# Swapping residues in a minibinder against ribosomal protein uS9

The target was uS9, a protein of the small ribosomal subunit. Its binding site spanned an N-terminal helix, the adjoining strand and a later helical region, where hydrophobic patches lay beside basic side chains.

Target sequence: MPRSRWSVFVMSLANATYATGKRKEAVAKVWIMSGSGKITVNKRDLGDYFGRDVLSMIVRQPFKVTDTVDKFDVVVSTNGGGISGQAGAIKHGISKALIIYEPEHRGVLKKAGFLTRDSRTVERKKYGQHKARKSTQYSKR

Starting 76-residue binder: DLEEALDKFDEALGNPDISEEELEEVFMIVMDKLIKKADEYFEEDEDEEDLREIRRQMRRVKRKFVEKYEERFGRQ

Modelled complex:
Amino acid sequence: MPRSRWSVFVMSLANATYATGKRKEAVAKVWIMSGSGKITVNKRDLGDYFGRDVLSMIVRQPFKVTDTVDKFDVVVSTNGGGISGQAGAIKHGISKALIIYEPEHRGVLKKAGFLTRDSRTVERKKYGQHKARKSTQYSKR
Amino acid sequence: DLEEALDKFDEALGNPDISEEELEEVFMIVMDKLIKKADEYFEEDEDEEDLREIRRQMRRVKRKFVEKYEERFGRQ
Repeated sequence: MPRSRWSVFVMSLANATYATGKRKEAVAKVWIMSGSGKITVNKRDLGDYFGRDVLSMIVRQPFKVTDTVDKFDVVVSTNGGGISGQAGAIKHGISKALIIYEPEHRGVLKKAGFLTRDSRTVERKKYGQHKARKSTQYSKR
Repeated sequence: DLEEALDKFDEALGNPDISEEELEEVFMIVMDKLIKKADEYFEEDEDEEDLREIRRQMRRVKRKFVEKYEERFGRQ
């Protein structure tokens, strides 16, 4: 493998904030860096990659709730699952990267439910919690 | 082991004869360990002091790597 190719990859890691996101079988490797809002997925523009505006909007949600729209460029390498799962994985990875970049984003991202890999848990916990299953606060070994 | 990877990275920073491949390798290893440590924060221990330390080390490692790389190889 050419050494110059490794040097470019290594320098991009040195200049970006990296995280991984996961949703079901989908995995996303996410790099964020200061920029103008350009999002690239698997070497393609975000809209080009997903083709559906709703999936592109899902990927952008972490930037909307943190009020950082157009402040970062994003590079994503994703595989596995379907395109809907990949969009969720990317959202999860972006949310983690934003917190690593600036920890003050954690509150809003956690409140929005963007840090869980299973969005069903966030959406339905408040009313669908199983109170009939008694749980204790006992420490388990 | 993150502590071991950090020690090896620091040793590399102090090596005036380090090769480009060697420096890049120790940087990638320590960054991989730091990234995995951050994943543990998000999955298990949501202690903000742990995240703060991981973030501090990531920023330090990135800064020192760039400084050493430019010093050693920027003119080759």

The binder met the target mainly through its second and third helices and the loop between them. Each variant was compared with the reference, meaning the best design so far. All structures, and all gains, losses and ties, were computed rather than measured.

## 1. E46G

With E46G, the binder's affinity for the target was predicted to rise. In the binder's loop, E46 had formed salt bridges with target R106 and K110, whereas glycine only grazed R106. Binder E20 also lost its hydrogen bond to target S7, and binder E48 its salt bridge to R106. These losses did not explain the gain, though glycine may have eased the turn between helices. This variant became the reference.

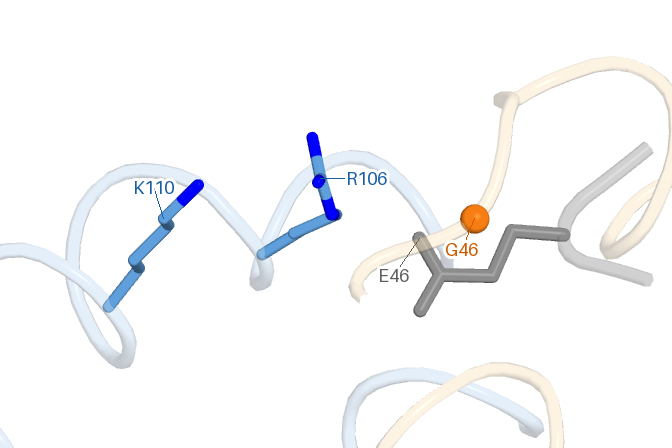
E46G near target R106 and K110, with the old side chain gray, the new one orange and target residues blue. The close-ups each come from a single predicted structure, whose polar contacts are dashed; the discussion ignores those that don't recur across predictions.

## 2. E21I/F42D/R55I

Compared with the reference, E21I/F42D/R55I was predicted to reduce affinity sharply. On binder helix 2, E21 had touched target R3, and F42 had rested against target K96, I99, I100 and L115. On helix 3, R55 had hydrogen-bonded to the backbone of target I100 and Y101. The variant could not be placed reliably. A charge in the hydrophobic patch and the loss of arginine's bonds were both plausible causes.

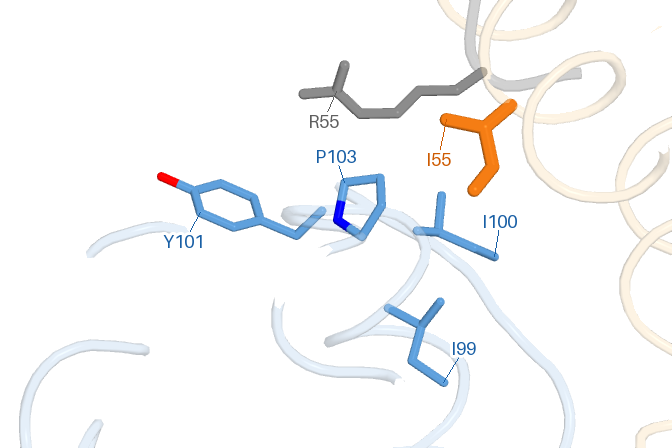
R55I beside target I99, I100, Y101 and P103.

## 3. D39N

Next to the reference, the D39N variant was predicted to bind far worse. D39, on binder helix 2, had made a hydrogen bond to target T20 and a salt bridge to K96. Asparagine is similar in size but neutral, and it left the binding mode uncertain, suggesting that the charge mattered.

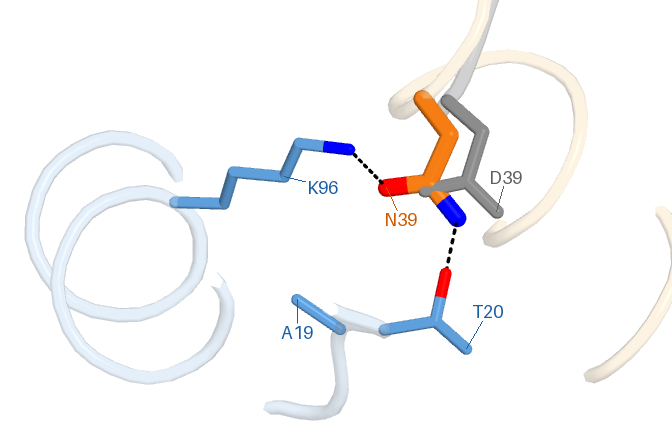
D39N with target A19, T20 and K96.

## 4. F42Y

Should the binder carry F42Y, its affinity was expected to fall steeply. No dependable complex emerged. Tyrosine adds only a hydroxyl to the ring, so the patch around target I99, I100 and L115 probably had little tolerance for extra length or polarity.

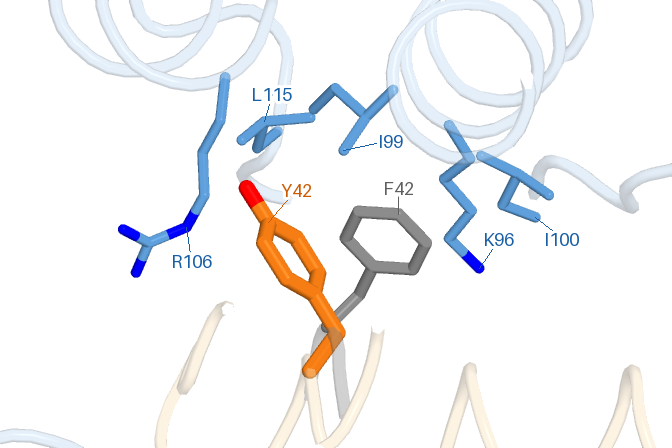
F42Y laid onto the reference pose, among target K96, I99, I100, R106 and L115.

## 5. F27I/D39K/L51A

F27I/D39K/L51A was predicted to weaken binding greatly relative to the reference. Binder F27 had covered target V10, L13 and A14, and binder L51 had leaned on target P103. The variant, whose placement was uncertain, shrank both and put a positive charge opposite target K96. That reversal fitted the D39N result, but its share of the loss was not isolated.

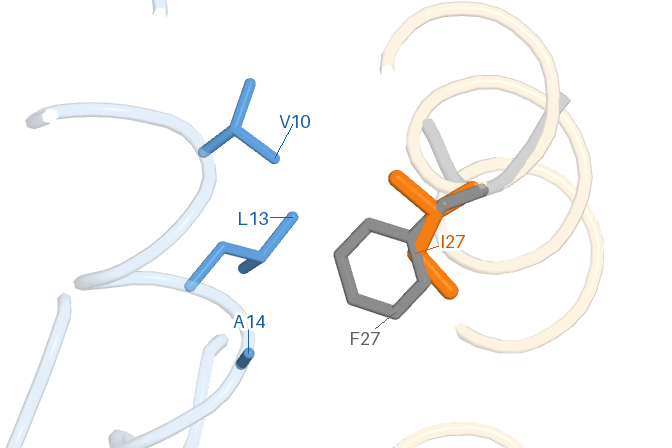
F27I laid onto the reference pose, by target V10, L13 and A14.

## 6. E24L

The E24L variant bound worse than the reference in the prediction. E24, on binder helix 2, had formed a salt bridge with target R3 and a hydrogen bond with S7. Leucine instead lay against target W6 and V10. The binder shifted, gaining contacts along helix 3 while its F27 and M28 left target L13 and F9. Leucine's packing apparently did not repay what this arrangement lost.

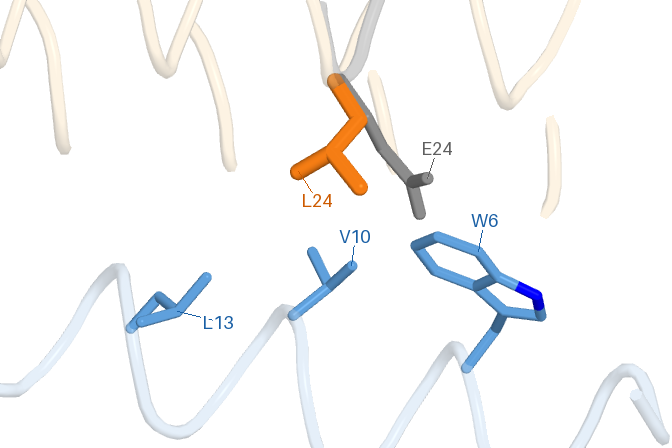
E24L with target W6, V10 and L13, the old binder laid onto the new pose.

## 7. L51V/K62R

With L51V/K62R, predicted affinity dropped sharply. On binder helix 3, L51 had contacted target P103, while K62 had touched target A14 and hydrogen-bonded to the A16 backbone. The variant had no trustworthy placement. Valine's shorter reach or arginine's bulkier tip could have been responsible.

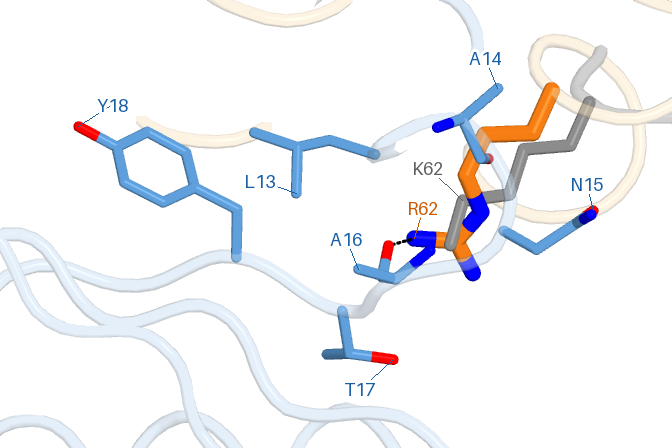
K62R along target L13 through Y18.

## 8. E24R/D45S

Compared with the reference, E24R/D45S was predicted to reduce affinity. Arginine gave up the glutamate's bonds to target R3 and S7 and only brushed W6 and F9. In the binder's loop, serine lost D45's salt bridges to target R106 and K110. The binder moved, its E48 pairing with R106 and its F27 leaving target L13 and A14. Both swaps removed acids facing basic residues, so either could have contributed.

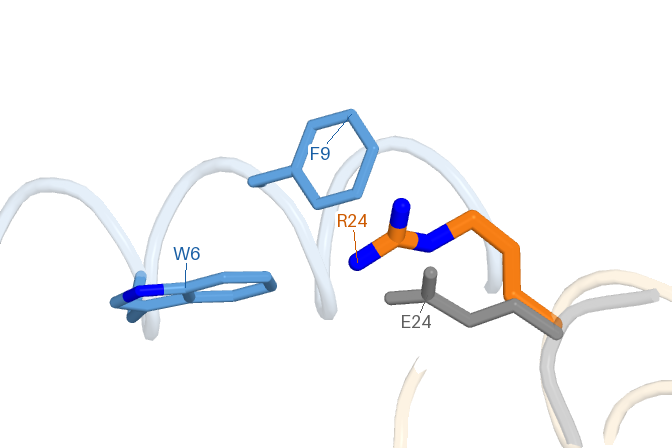
E24R near target W6 and F9, the old binder laid onto the new pose.

## 9. E24L/K37L

Next to the reference, the E24L/K37L variant was expected to bind much worse. Its position on the target was unresolved. E24L alone had cost less, implicating the added K37L. Binder K37, on helix 2, had no lasting target contact, so the contacts did not explain the extra loss.

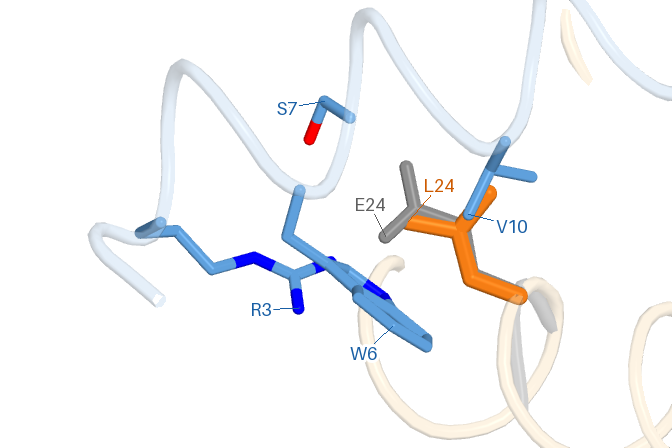
E24L laid onto the reference pose, near target R3, W6, S7 and V10.

## 10. K62N/G74I

Should the binder carry K62N/G74I, its affinity was predicted to rise. Binder N62 kept lysine's hydrogen bond to the target A16 backbone and added one to the L13 backbone, a role that suits a short amide. At the end of helix 3, I74 reached target S7, where glycine had made no stable contact. The binder shifted, bringing its M28 against target Y18 and W31, and its M31 against Y18. Neither swap was tested alone, and both entered the reference.

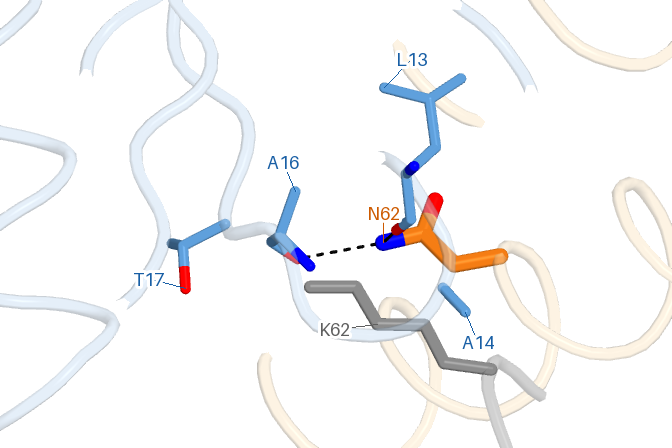
K62N beside target L13, A14, A16 and T17.

## 11. E24F

E24F was predicted to enhance affinity greatly over the reference. In the shifted pose, binder E24 had been touching and hydrogen-bonding to target W6. Phenylalanine lay against that tryptophan, while binder E20 took over the hydrogen bond. An aromatic partner probably suited the broad indole ring. Leucine had been tried in an earlier background, so the contrast could reflect pose as well as side chain. E24F was kept.

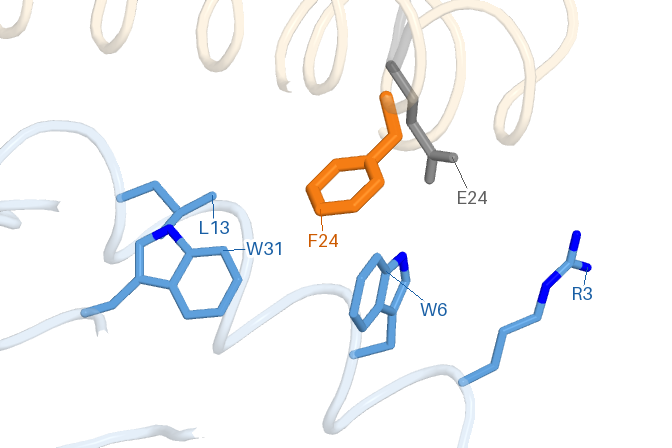
E24F with target R3, W6, L13 and W31.

## 12. I35A/F42M/M58Q

The I35A/F42M/M58Q variant was predicted to bind better than the reference. On binder helix 2, A35 touched target Y18 where isoleucine had touched A19, and flexible, nonpolar M42 preserved phenylalanine's contacts with target K96, I99 and I100. On helix 3, Q58 kept methionine's contact with Y18 and added a hydrogen bond to its backbone. Binder R52 gained a salt bridge to target E102, while binder D45 lost its bridge to R106. The credit could not be divided, and all three swaps were carried forward.

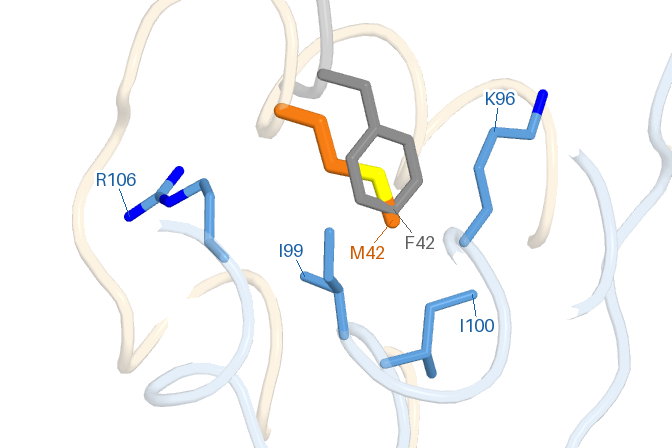
F42M among target K96, I99, I100 and R106.

## 13. E48N/K68T

With E48N/K68T, affinity was expected to hold steady. On binder helix 3, E48 had sat near the like charge of target E104. Asparagine stayed against target P103 and hydrogen-bonded to E104 and R106, but binder R52 lost its bridge to target E102, perhaps offsetting this. Neither residue at binder position 68 engaged the target consistently. The reference stayed.

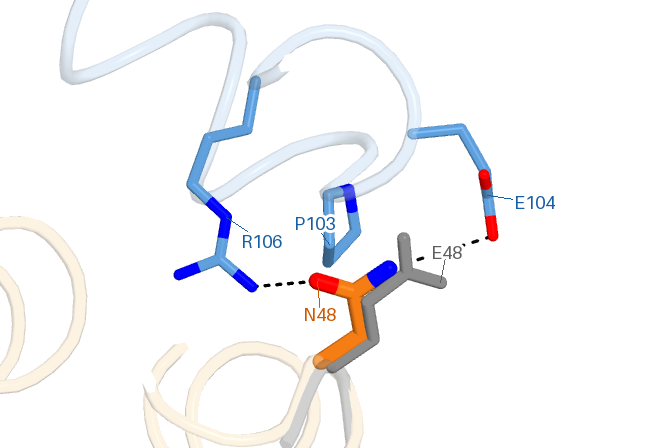
E48N near target P103, E104 and R106.

## 14. R63H

Compared with the reference, R63H was predicted to preserve affinity. On binder helix 3, arginine's hydrogen bond to target N15 gave way to histidine's contact with A14. The exchange seemed about even and was not adopted.

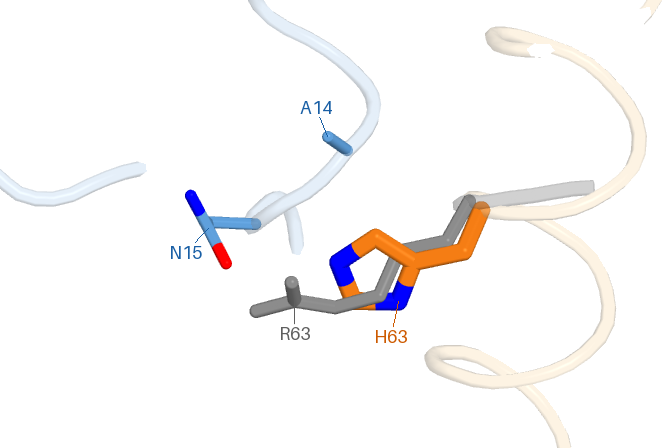
R63H beside target A14 and N15.

## 15. E48N

Next to the reference, the E48N variant bound about equally well in the prediction. Asparagine again touched target P103 and hydrogen-bonded to R106, and binder R52 again lost target E102. Removing the like-charge pairing brought no net gain, with or without K68T.

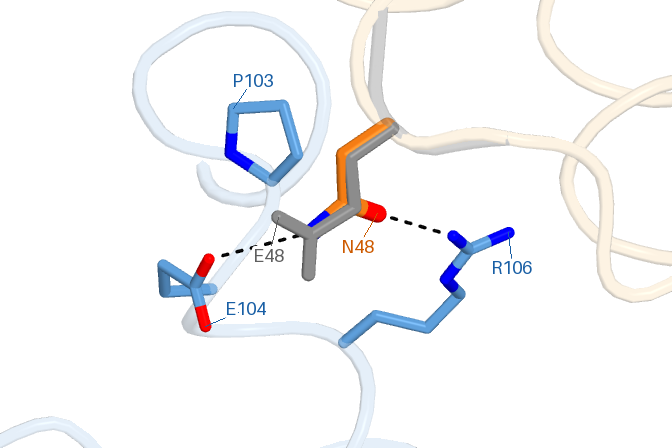
E48N with target P103, E104 and R106.

## 16. M28I/A35E

Should the binder carry M28I/A35E, its affinity was expected to plunge. Both helix 2 residues had rested on target Y18, and M28 also on target W31. No convincing complex was found. Branched isoleucine may have lacked methionine's reach, or glutamate may have crowded a charge into alanine's space.

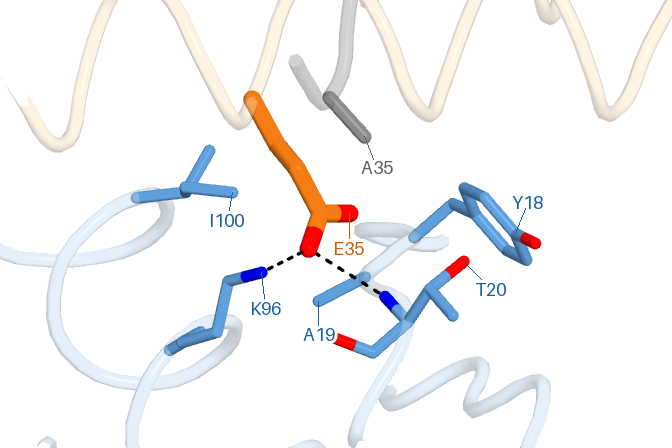
A35E near target Y18, A19, T20, K96 and I100.

## 17. D45G

D45G was predicted to leave affinity about level with the reference. The binder's loop lost its salt bridge to target K110, and glycine only skimmed R106. That bridge was apparently dispensable in this background, but the swap was not kept.

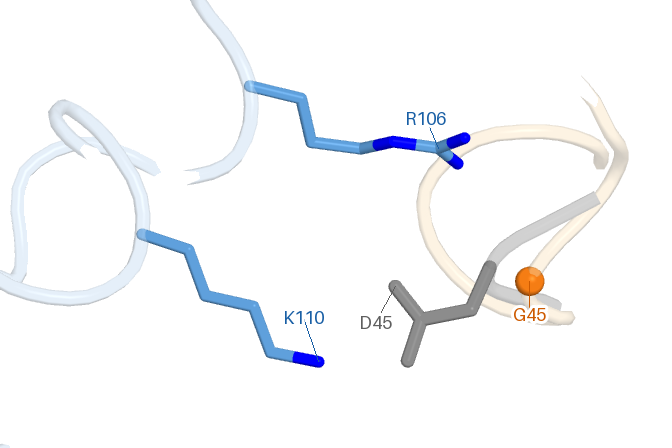
D45G near target R106 and K110.

## 18. D45G/E48N

The D45G/E48N variant was predicted to bind as well as the reference. The bridge to target K110 disappeared, and N48 hydrogen-bonded to target E104 and R106. Binder R52 gained a salt bridge to E104, while binder Y41 lost a backbone hydrogen bond to R106. This polar region seemed able to trade partners at little cost.

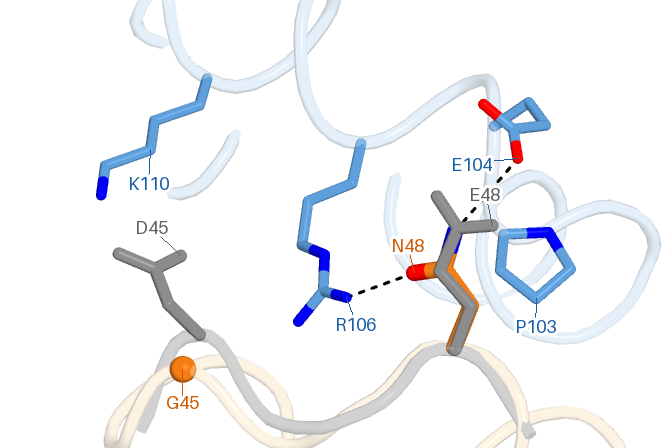
D45G/E48N with target P103, E104, R106 and K110.

## 19. L51I/Q58F/R63K

With L51I/Q58F/R63K, predicted affinity fell steeply. On binder helix 3, I51 added contact with target I99. F58 reached target I100 but lost glutamine's hydrogen bond to the Y18 backbone, and K63 lost arginine's bond to target N15. Since R63H had given up that bond harmlessly, suspicion fell more on positions 51 and 58, though no swap was isolated.

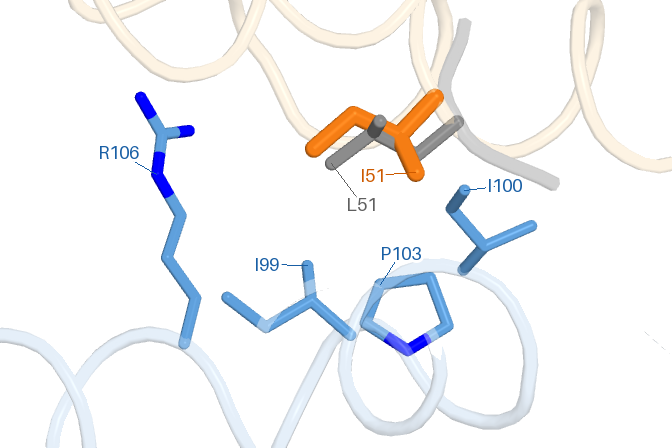
L51I among target I99, I100, P103 and R106.

## What the target wants from a binder

The best design was variant 12, which carried E24F/I35A/F42M/E46G/M58Q/K62N/G74I. It had a confidently modelled interface and was predicted to bind far better than the start.

Final sequence: DLEEALDKFDEALGNPDISEEELFEVFMIVMDKLAKKADEYMEEDGDEEDLREIRRQQRRVNRKFVEKYEERFIRQ

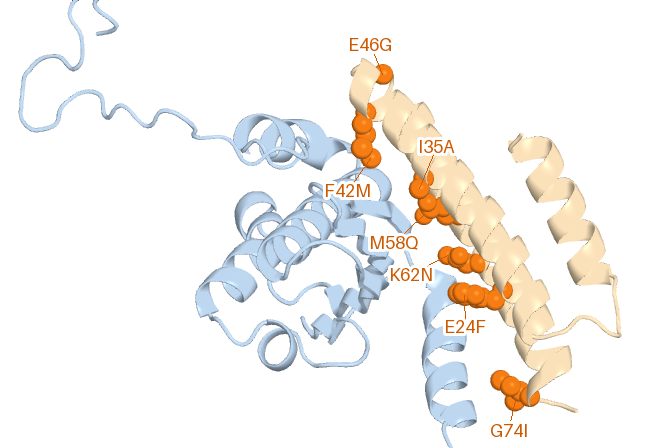
The final complex, with the target pale blue, the binder pale orange and side chains changed from the start as orange spheres.

The clearest single-swap preferences in the predictions were an aromatic residue at binder position 24 against target W6, an acid at 39 opposite target K96, and glycine at 46 in the loop. Position 42 favored nonpolar phenylalanine or methionine against target I99 and I100.

With evidence only from combined swaps, the predictions favored binder M28 and a small residue at 35 over target Y18, and amides at 58 and 62 bonding to the target's backbone. They also supported keeping binder F27 on target L13, L51 on P103, and R55 on the Y101 backbone. In the final background, positions 45, 48, 63 and 68 tolerated change without benefit.

The predictions argued against neutralizing D39 or placing tyrosine at 42. Less certainly, they disfavored a positive charge at 24 or 39, an acid at 35 or 42, and the loss of leucine at 51.